# Side-chain requirements of a nanobody against a bacterial CoA-binding domain

The target was a bacterial CoA-binding domain-containing protein, possibly represented by a single domain. Its site was largely helical, centred on a hydrophobic stretch near the C-terminus.

Target sequence: MLNIQKYTDYRKLLQGITTIAIVGLSPKEARPSNMVARYLMEAGYRILPVNPGQSTILGLKCYPRLTEIAEQVDVVTIFRRSEEVYPIAEDAVRIGAKAIWMQQGIVHPEAALFAEKHGLEVIMDRCIKVEHMRIVATL

Starting nanobody: QLQLVESGGGLVQAGGSMRLSCAASGSITNYVMGWHRQAPGKQRELVAAILFGTTLLDDSVKGRFTISRDNTKNTVYLQMNSLKVEDTAVYYCARSVLTNRETKAYWGQGTQVTVSS

Predicted starting complex, target first:
Amino acid sequence: MLNIQKYTDYRKLLQGITTIAIVGLSPKEARPSNMVARYLMEAGYRILPVNPGQSTILGLKCYPRLTEIAEQVDVVTIFRRSEEVYPIAEDAVRIGAKAIWMQQGIVHPEAALFAEKHGLEVIMDRCIKVEHMRIVATL
Amino acid sequence: QLQLVESGGGLVQAGGSMRLSCAASGSITNYVMGWHRQAPGKQRELVAAILFGTTLLDDSVKGRFTISRDNTKNTVYLQMNSLKVEDTAVYYCARSVLTNRETKAYWGQGTQVTVSS
Repeated sequence: MLNIQKYTDYRKLLQGITTIAIVGLSPKEARPSNMVARYLMEAGYRILPVNPGQSTILGLKCYPRLTEIAEQVDVVTIFRRSEEVYPIAEDAVRIGAKAIWMQQGIVHPEAALFAEKHGLEVIMDRCIKVEHMRIVATL
Repeated sequence: QLQLVESGGGLVQAGGSMRLSCAASGSITNYVMGWHRQAPGKQRELVAAILFGTTLLDDSVKGRFTISRDNTKNTVYLQMNSLKVEDTAVYYCARSVLTNRETKAYWGQGTQVTVSS
């Protein structure tokens, strides 16, 4: 019961978006970022991989940085160490994203405050795959 | 029309084990399959869920319950070990999907699990 409002908020966010950029998406299938990307593709989201060392991931064009994405990005999902988050948050604001989502174990309160001041929703220390699955399971 | 049929419930002593099965009349491969329970006078709560080898377990059952699936049999299982009286409930199987364009869930009729002290 205590989590009903929280699940409703994630449901509204995840139902209202189409395009998710994944910063730090690995081409290796065993890595959490790749598993999350595959899950979200199966769930019907358009995935934009961001990884400077790759040209394609999961058969998709991979961008070396967020700011090279020309289409609208709704959520920026972050698979990077916490100390690397702030410049990613700056880029997310610059490209007009609606939210940044730091995966489990990734927390940056200063980046969160910055993004929130610019109108973005911020999720920290949560796996987007797990939260989406929990919402689906509680329908 | 998808049908979900739970089986395997019954009476068990505290500390005991029980396995529930949920047979689906259609594919479960690309769907979240879940087990929920509803104790008398309480709201239905998620117990466990599975999709593609990712599982979720409610904190109250971690270490005691395991969810698994057999996609070739369209069947989901809930293995319940170290059962407690507090686990007494009607257990429901669900098949769910949520995308940016679709929200849908199907529910079974439920199977009673009663744990006696």

All structures were predicted, and every statement about binding rested on computation rather than measurement. Numbering ran sequentially along each chain, without an antibody scheme.

Initially, binder Val32, Leu46 and Leu56 together covered target Val130, Met133, Arg134 and Val136 to Thr138. Binder His36 and Ser96 hydrogen-bonded to the target backbone at Ala137 and Val136, respectively. The CDR2 loop also reached target Tyr39 and Glu42, and CDR3 reached target Gln15.

## 1. Positions 32, 97 and 105

With tryptophan in place of both Val32 and Val97, and isoleucine in place of Ala105, the binder was predicted to bind far less avidly. Val32 had rested against target Met133, Val136 and Ala137, whereas the other two were peripheral. Added bulk may have crowded the interface, but no reliable pose emerged to show this.

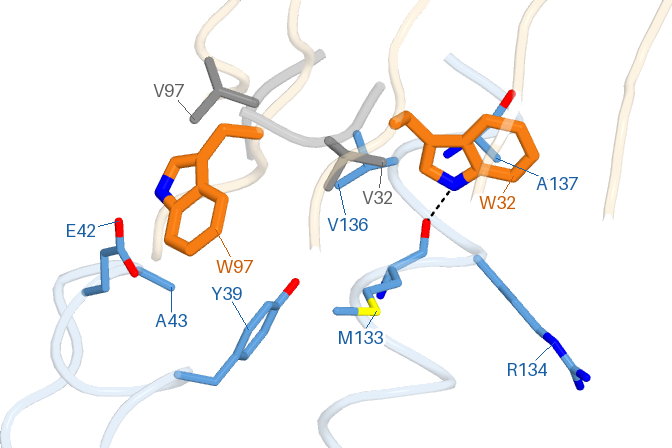
Tryptophan in place of Val32 and Val97 near target Met133, Val136 and Ala137, with old side chains gray, new ones orange and target residues blue. These views use one predicted model apiece and draw its polar contacts as dashes; the text counts only contacts that most of the models share.

## 2. Positions 56 and 96

Following the introduction of isoleucine in place of Leu56 and alanine in place of Ser96, the complex showed impaired predicted binding. Leu56 had covered target Val130, Met133 and Arg134. The mutant could not be placed with confidence, but removing the serine hydroxyl plausibly cost the hydrogen bond to target Val136.

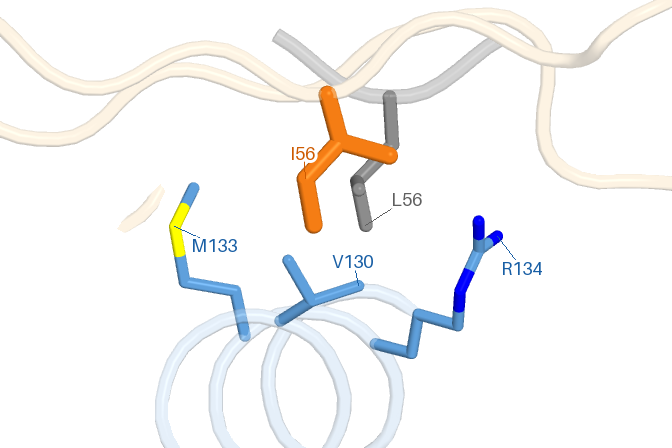
Isoleucine in place of Leu56, near target Val130, Met133 and Arg134.

## 3. Positions 53 and 100

Serine in place of Gly53, with arginine in place of Asn100, was expected to strengthen the complex greatly. Position 53 made no persistent contact in either form. Asn100 had only grazed the target, whereas Arg100 hydrogen-bonded to the backbone of target Gly16, perhaps through its longer reach. Packing also shifted, bringing binder Ala49 onto target Met133 and binder Leu51 onto target Ala43. Neither mutation was tested alone, and both entered the best design so far.

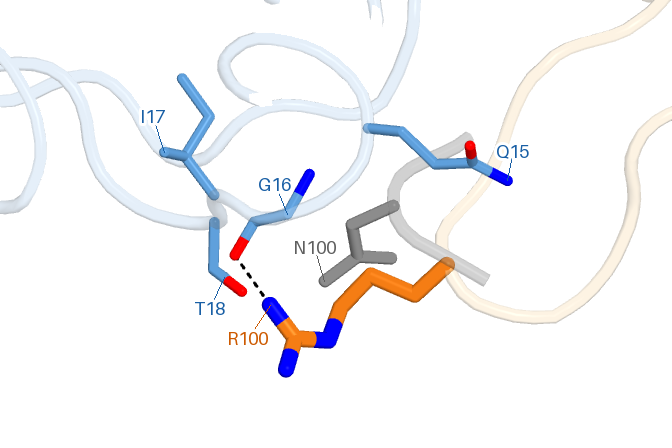
Arginine in place of Asn100 near target Gln15 to Thr18, with the old binder laid onto the new pose.

## 4. Positions 56, 98 and 104

With tryptophan in place of Leu56, tyrosine in place of Leu98 and arginine in place of Lys104, modelled binding was much weaker. Trp56 exchanged target Met133 for Val130, while Tyr98 kept target Val136 but lost Gln15 and Leu139. Position 104 stayed marginal. The rigid rings may have fitted less well than the leucines.

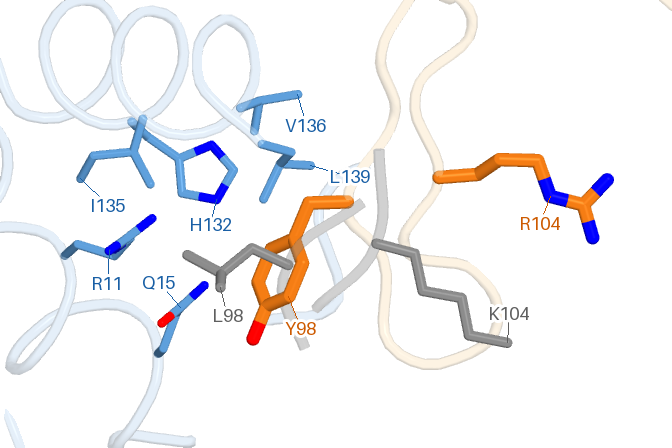
Tyrosine in place of Leu98 and arginine in place of Lys104, near target Gln15, Val136 and Leu139.

## 5. Positions 56 and 98

After tyrosine was put in place of Leu56 and methionine in place of Leu98, predicted binding was essentially unchanged. Tyr56 retained target Met133 and Arg134 and added Val130. Met98 lay against target Leu14, Gln15, Ile135 and Val136, suggesting that a flexible hydrophobic chain could substitute for leucine. Binder Thr99 lost its backbone hydrogen bond to target Gln15. The mutations were not retained.

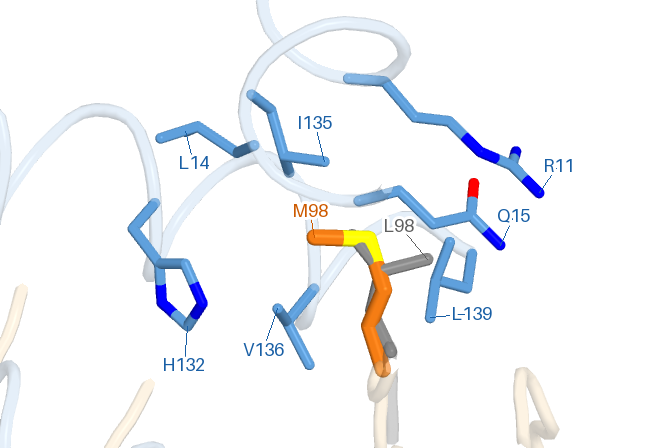
Methionine in place of Leu98, near target Leu14, Gln15, Ile135 and Val136.

## 6. Positions 51 and 54

Threonine in place of Leu51, with isoleucine in place of Thr54, was expected to weaken the complex severely. Leu51 had touched target Tyr39 and Ala43, but the shorter threonine met Met133 instead. Ile54 kept target Lys129 and Met133 while also losing Tyr39. Withdrawal of both side chains from that aromatic ring probably contributed.

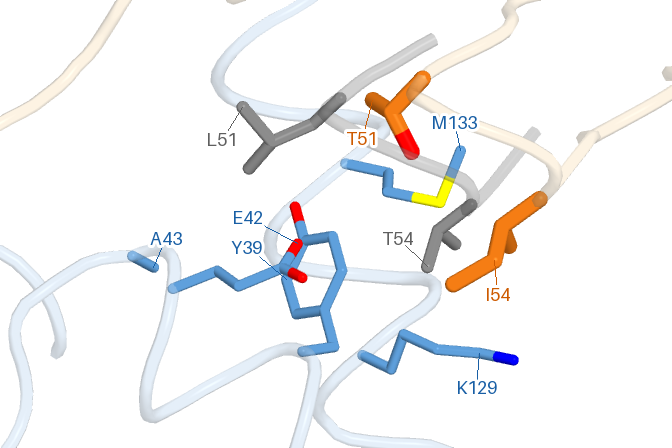
Threonine in place of Leu51 and isoleucine in place of Thr54, near target Tyr39, Ala43, Lys129 and Met133.

## 7. Positions 55 and 96

With tryptophan in place of Thr55 and tyrosine in place of Ser96, the binder was predicted to bind much less tightly. Thr55 had merely brushed target Met133, whereas Ser96 had bonded to the backbone of target Val136. So close an approach may have left no room for a ring, although the mutant's pose was too uncertain to tell.

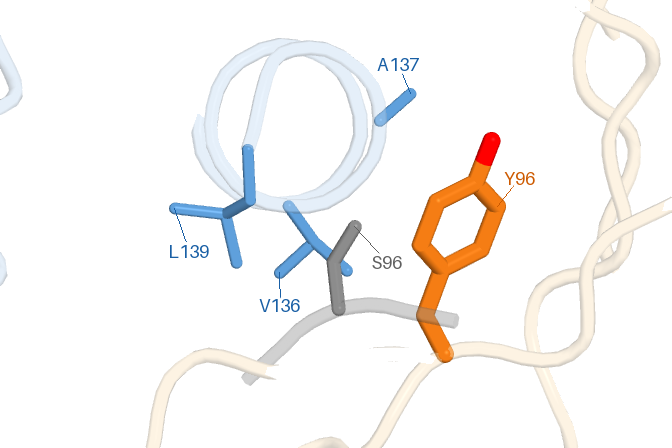
Tyrosine in place of Ser96, near target Val136, Ala137 and Leu139.

## 8. Positions 56 and 96

Following the introduction of asparagine in place of Leu56 and methionine in place of Ser96, computed binding was severely impaired. No dependable pose was obtained. A polar amide would presumably suit target Met133 less than leucine had, and methionine offered no hydroxyl to the backbone of target Val136.

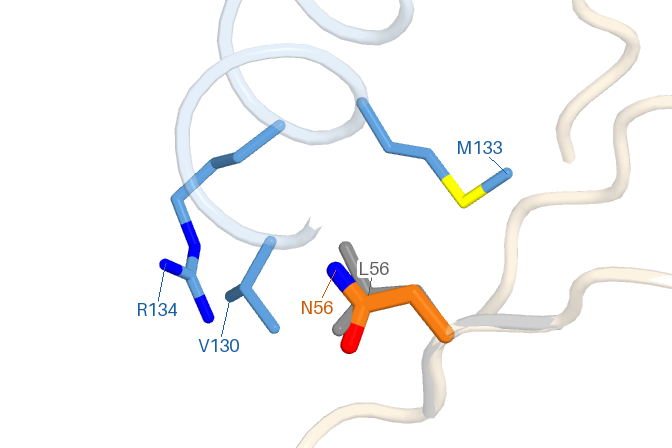
Asparagine in place of Leu56 near target Val130, Met133 and Arg134, with the mutant laid onto the earlier pose.

## 9. Positions 30, 54 and 104

Glycine in place of Asn30, with serine in place of both Thr54 and Lys104, was expected to strengthen the complex. Ser54 kept target Tyr39 but released Lys129 and Met133, and binder Leu56 gained target Val130. Position 30 had no stable contact, and position 104 still only skimmed target Leu139. The contacts did not clearly explain the gain. All three mutations were carried forward.

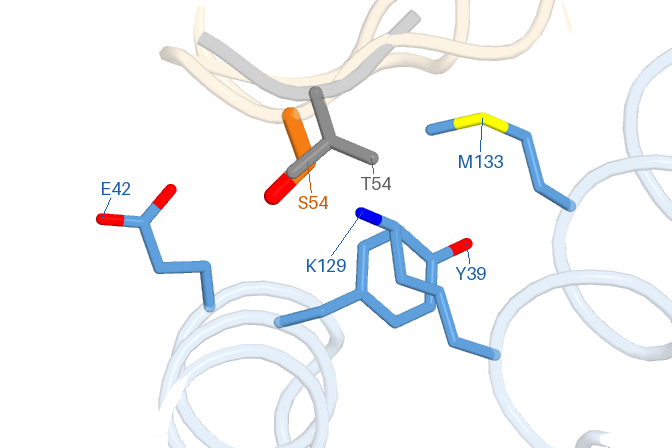
Serine in place of Thr54, near target Tyr39, Lys129 and Met133.

## 10. Positions 51 and 98

With methionine in place of Leu51 and aspartate in place of Leu98, predicted affinity fell far below that of the best design so far. The pose shifted, and Met51 held target Tyr39 but lost Glu42 and Ala43. Asp98 made no lasting contact, plausibly because burying a carboxylate against target Val136 and Leu139 would be costly.

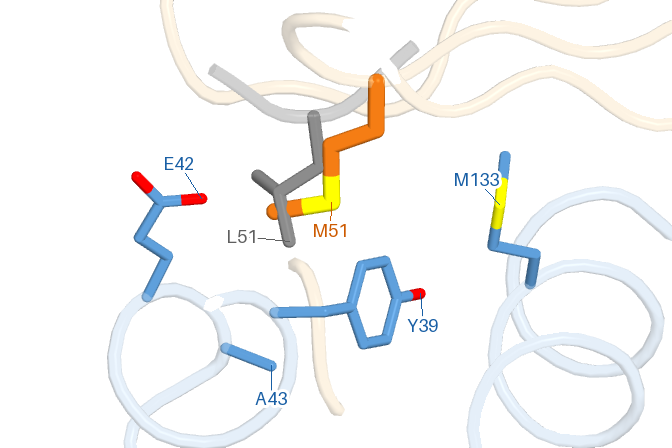
Methionine in place of Leu51, near target Tyr39, Glu42 and Ala43.

## 11. Position 97

Following a single mutation, lysine in place of Val97, the modelled complex showed greatly impaired binding. Neither residue made much contact, so direct interactions did not explain the result. Elsewhere, binder Leu46, Ala49 and Leu51 lost target Thr138, Met133 and Ala43, respectively. The β-branched valine may have supported a CDR3 shape that seated the whole binder.

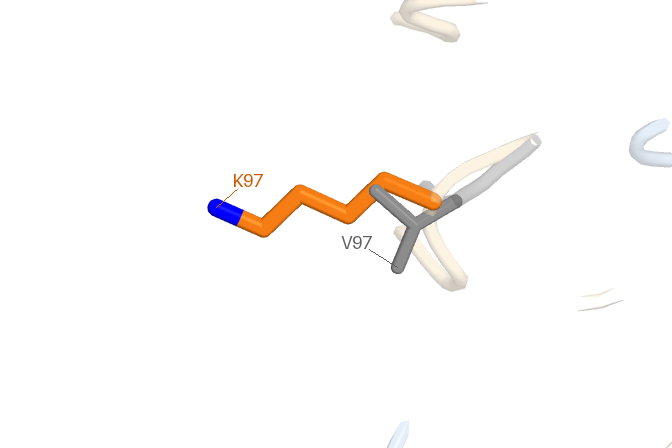
Lysine in place of Val97, with the old binder laid onto the new pose and no target residue near enough to draw.

## 12. Position 52

Glycine in place of Phe52 was expected to strengthen the complex. The phenyl ring had leaned on target Glu42, which glycine scarcely reached. Binder Leu98 gained target Arg11, and a backbone hydrogen bond to target Gln15 now came from binder Arg100 instead of Thr99. Removing a nonpolar ring from beside a carboxylate, or freeing the loop backbone, may have let the binder settle better. This mutant became the best design so far.

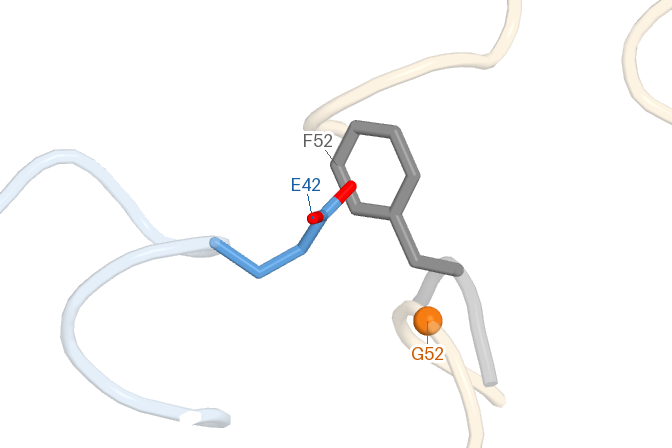
Glycine in place of Phe52, near target Glu42.

## 13. Positions 32, 50 and 100

With tyrosine in place of both Val32 and Arg100, and leucine in place of Ile50, the binder was predicted to bind far less avidly. Tyr32 still met target Val136 and Ala137, and position 50 remained peripheral. Tyr100 lay against target Gly16 and Thr18 without arginine's hydrogen bonds, while binder His36 lost its bond to target Ala137. Packing apparently could not replace these backbone anchors.

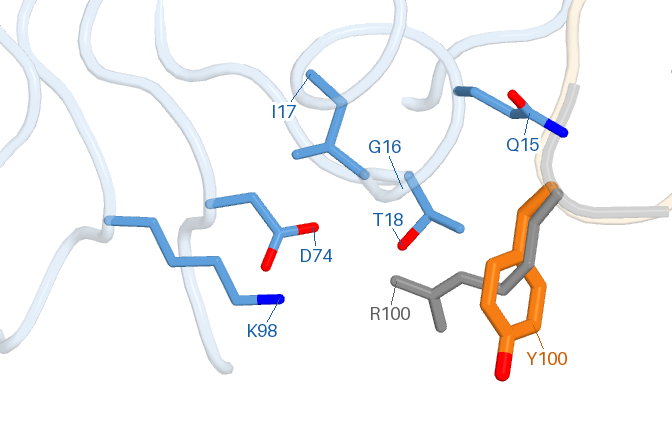
Tyrosine in place of Arg100, near target Gln15, Gly16, Thr18 and Lys98.

## 14. Positions 51, 55 and 97

After arginine was put in place of Leu51, and methionine in place of both Thr55 and Val97, computed binding was impaired. Arg51 kept target Tyr39 and Ala43 and hydrogen-bonded to the Glu42 backbone, while both methionines made little contact. The new bond may not have offset losses in CDR3, where Leu98 left target Arg11 and Arg100 lost its bond to target Gln15.

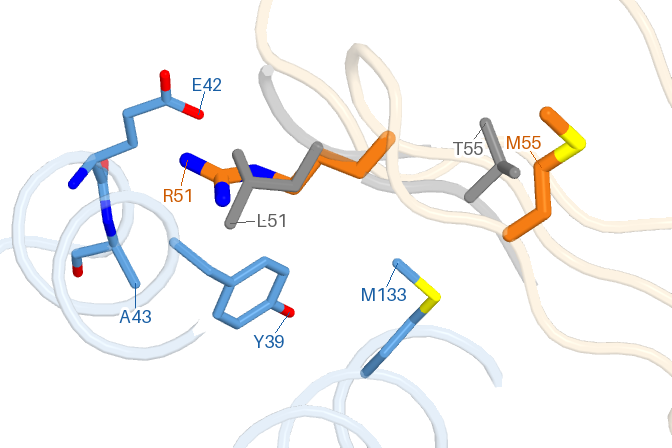
Arginine in place of Leu51 and methionine in place of Thr55, near target Tyr39, Glu42, Ala43 and Met133.

## 15. Position 98

Asparagine in place of Leu98 was expected to weaken the complex greatly. Leucine had bridged target Arg11, Gln15, Val136 and Leu139, whereas asparagine only grazed Ala43. Binder Arg100 and Thr103 also lost their hydrogen bonds to target Gln15. Given the similar sizes of leucine and asparagine, this single mutation pointed to a need for hydrophobicity.

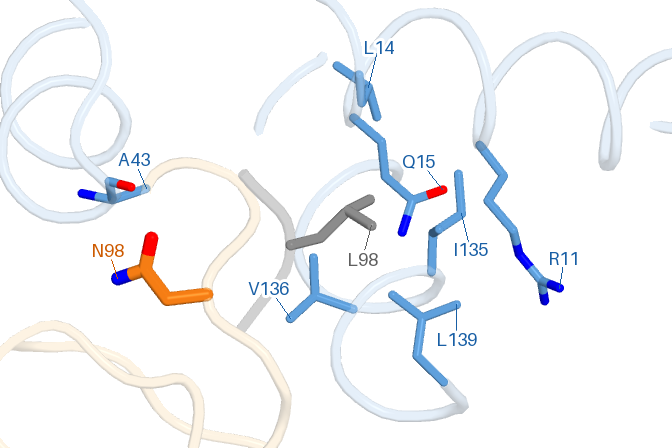
Asparagine in place of Leu98, near target Arg11, Gln15, Val136 and Leu139.

## The resulting design

Mutant 12 was the best overall, with a confidently modelled interface and far better predicted binding than the start. It carried glycine in place of Asn30 and Phe52, serine in place of Gly53, Thr54 and Lys104, and arginine in place of Asn100.

Final sequence: QLQLVESGGGLVQAGGSMRLSCAASGSITGYVMGWHRQAPGKQRELVAAILGSSTLLDDSVKGRFTISRDNTKNTVYLQMNSLKVEDTAVYYCARSVLTRRETSAYWGQGTQVTVSS

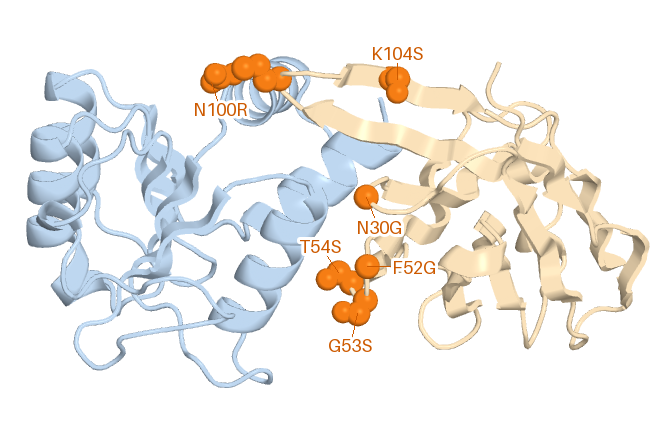
The final complex, with the target pale blue, the binder pale orange and side chains differing from the start as orange spheres.

The predictions favored aliphatic side chains over the target's C-terminal helix: binder Val32, Leu46, Ala49 and Leu56, with Leu98 linking that helix to target Arg11 and Gln15. Tyrosine at 56 and methionine at 98 were tolerated together. They also favored hydrogen bonds to the target backbone from binder His36, Ser96 and Arg100, the last despite the like charge of nearby target Lys98. Facing target Tyr39 to Ala43, the preferred arrangement was binder Leu51 with small residues at 52 and 54.

The clearest features to avoid were a polar residue at binder position 98 and lysine at 97. Replacing Ser96 or Leu51, or putting an aromatic ring at 32, was also disfavored, although only ever tested alongside other mutations.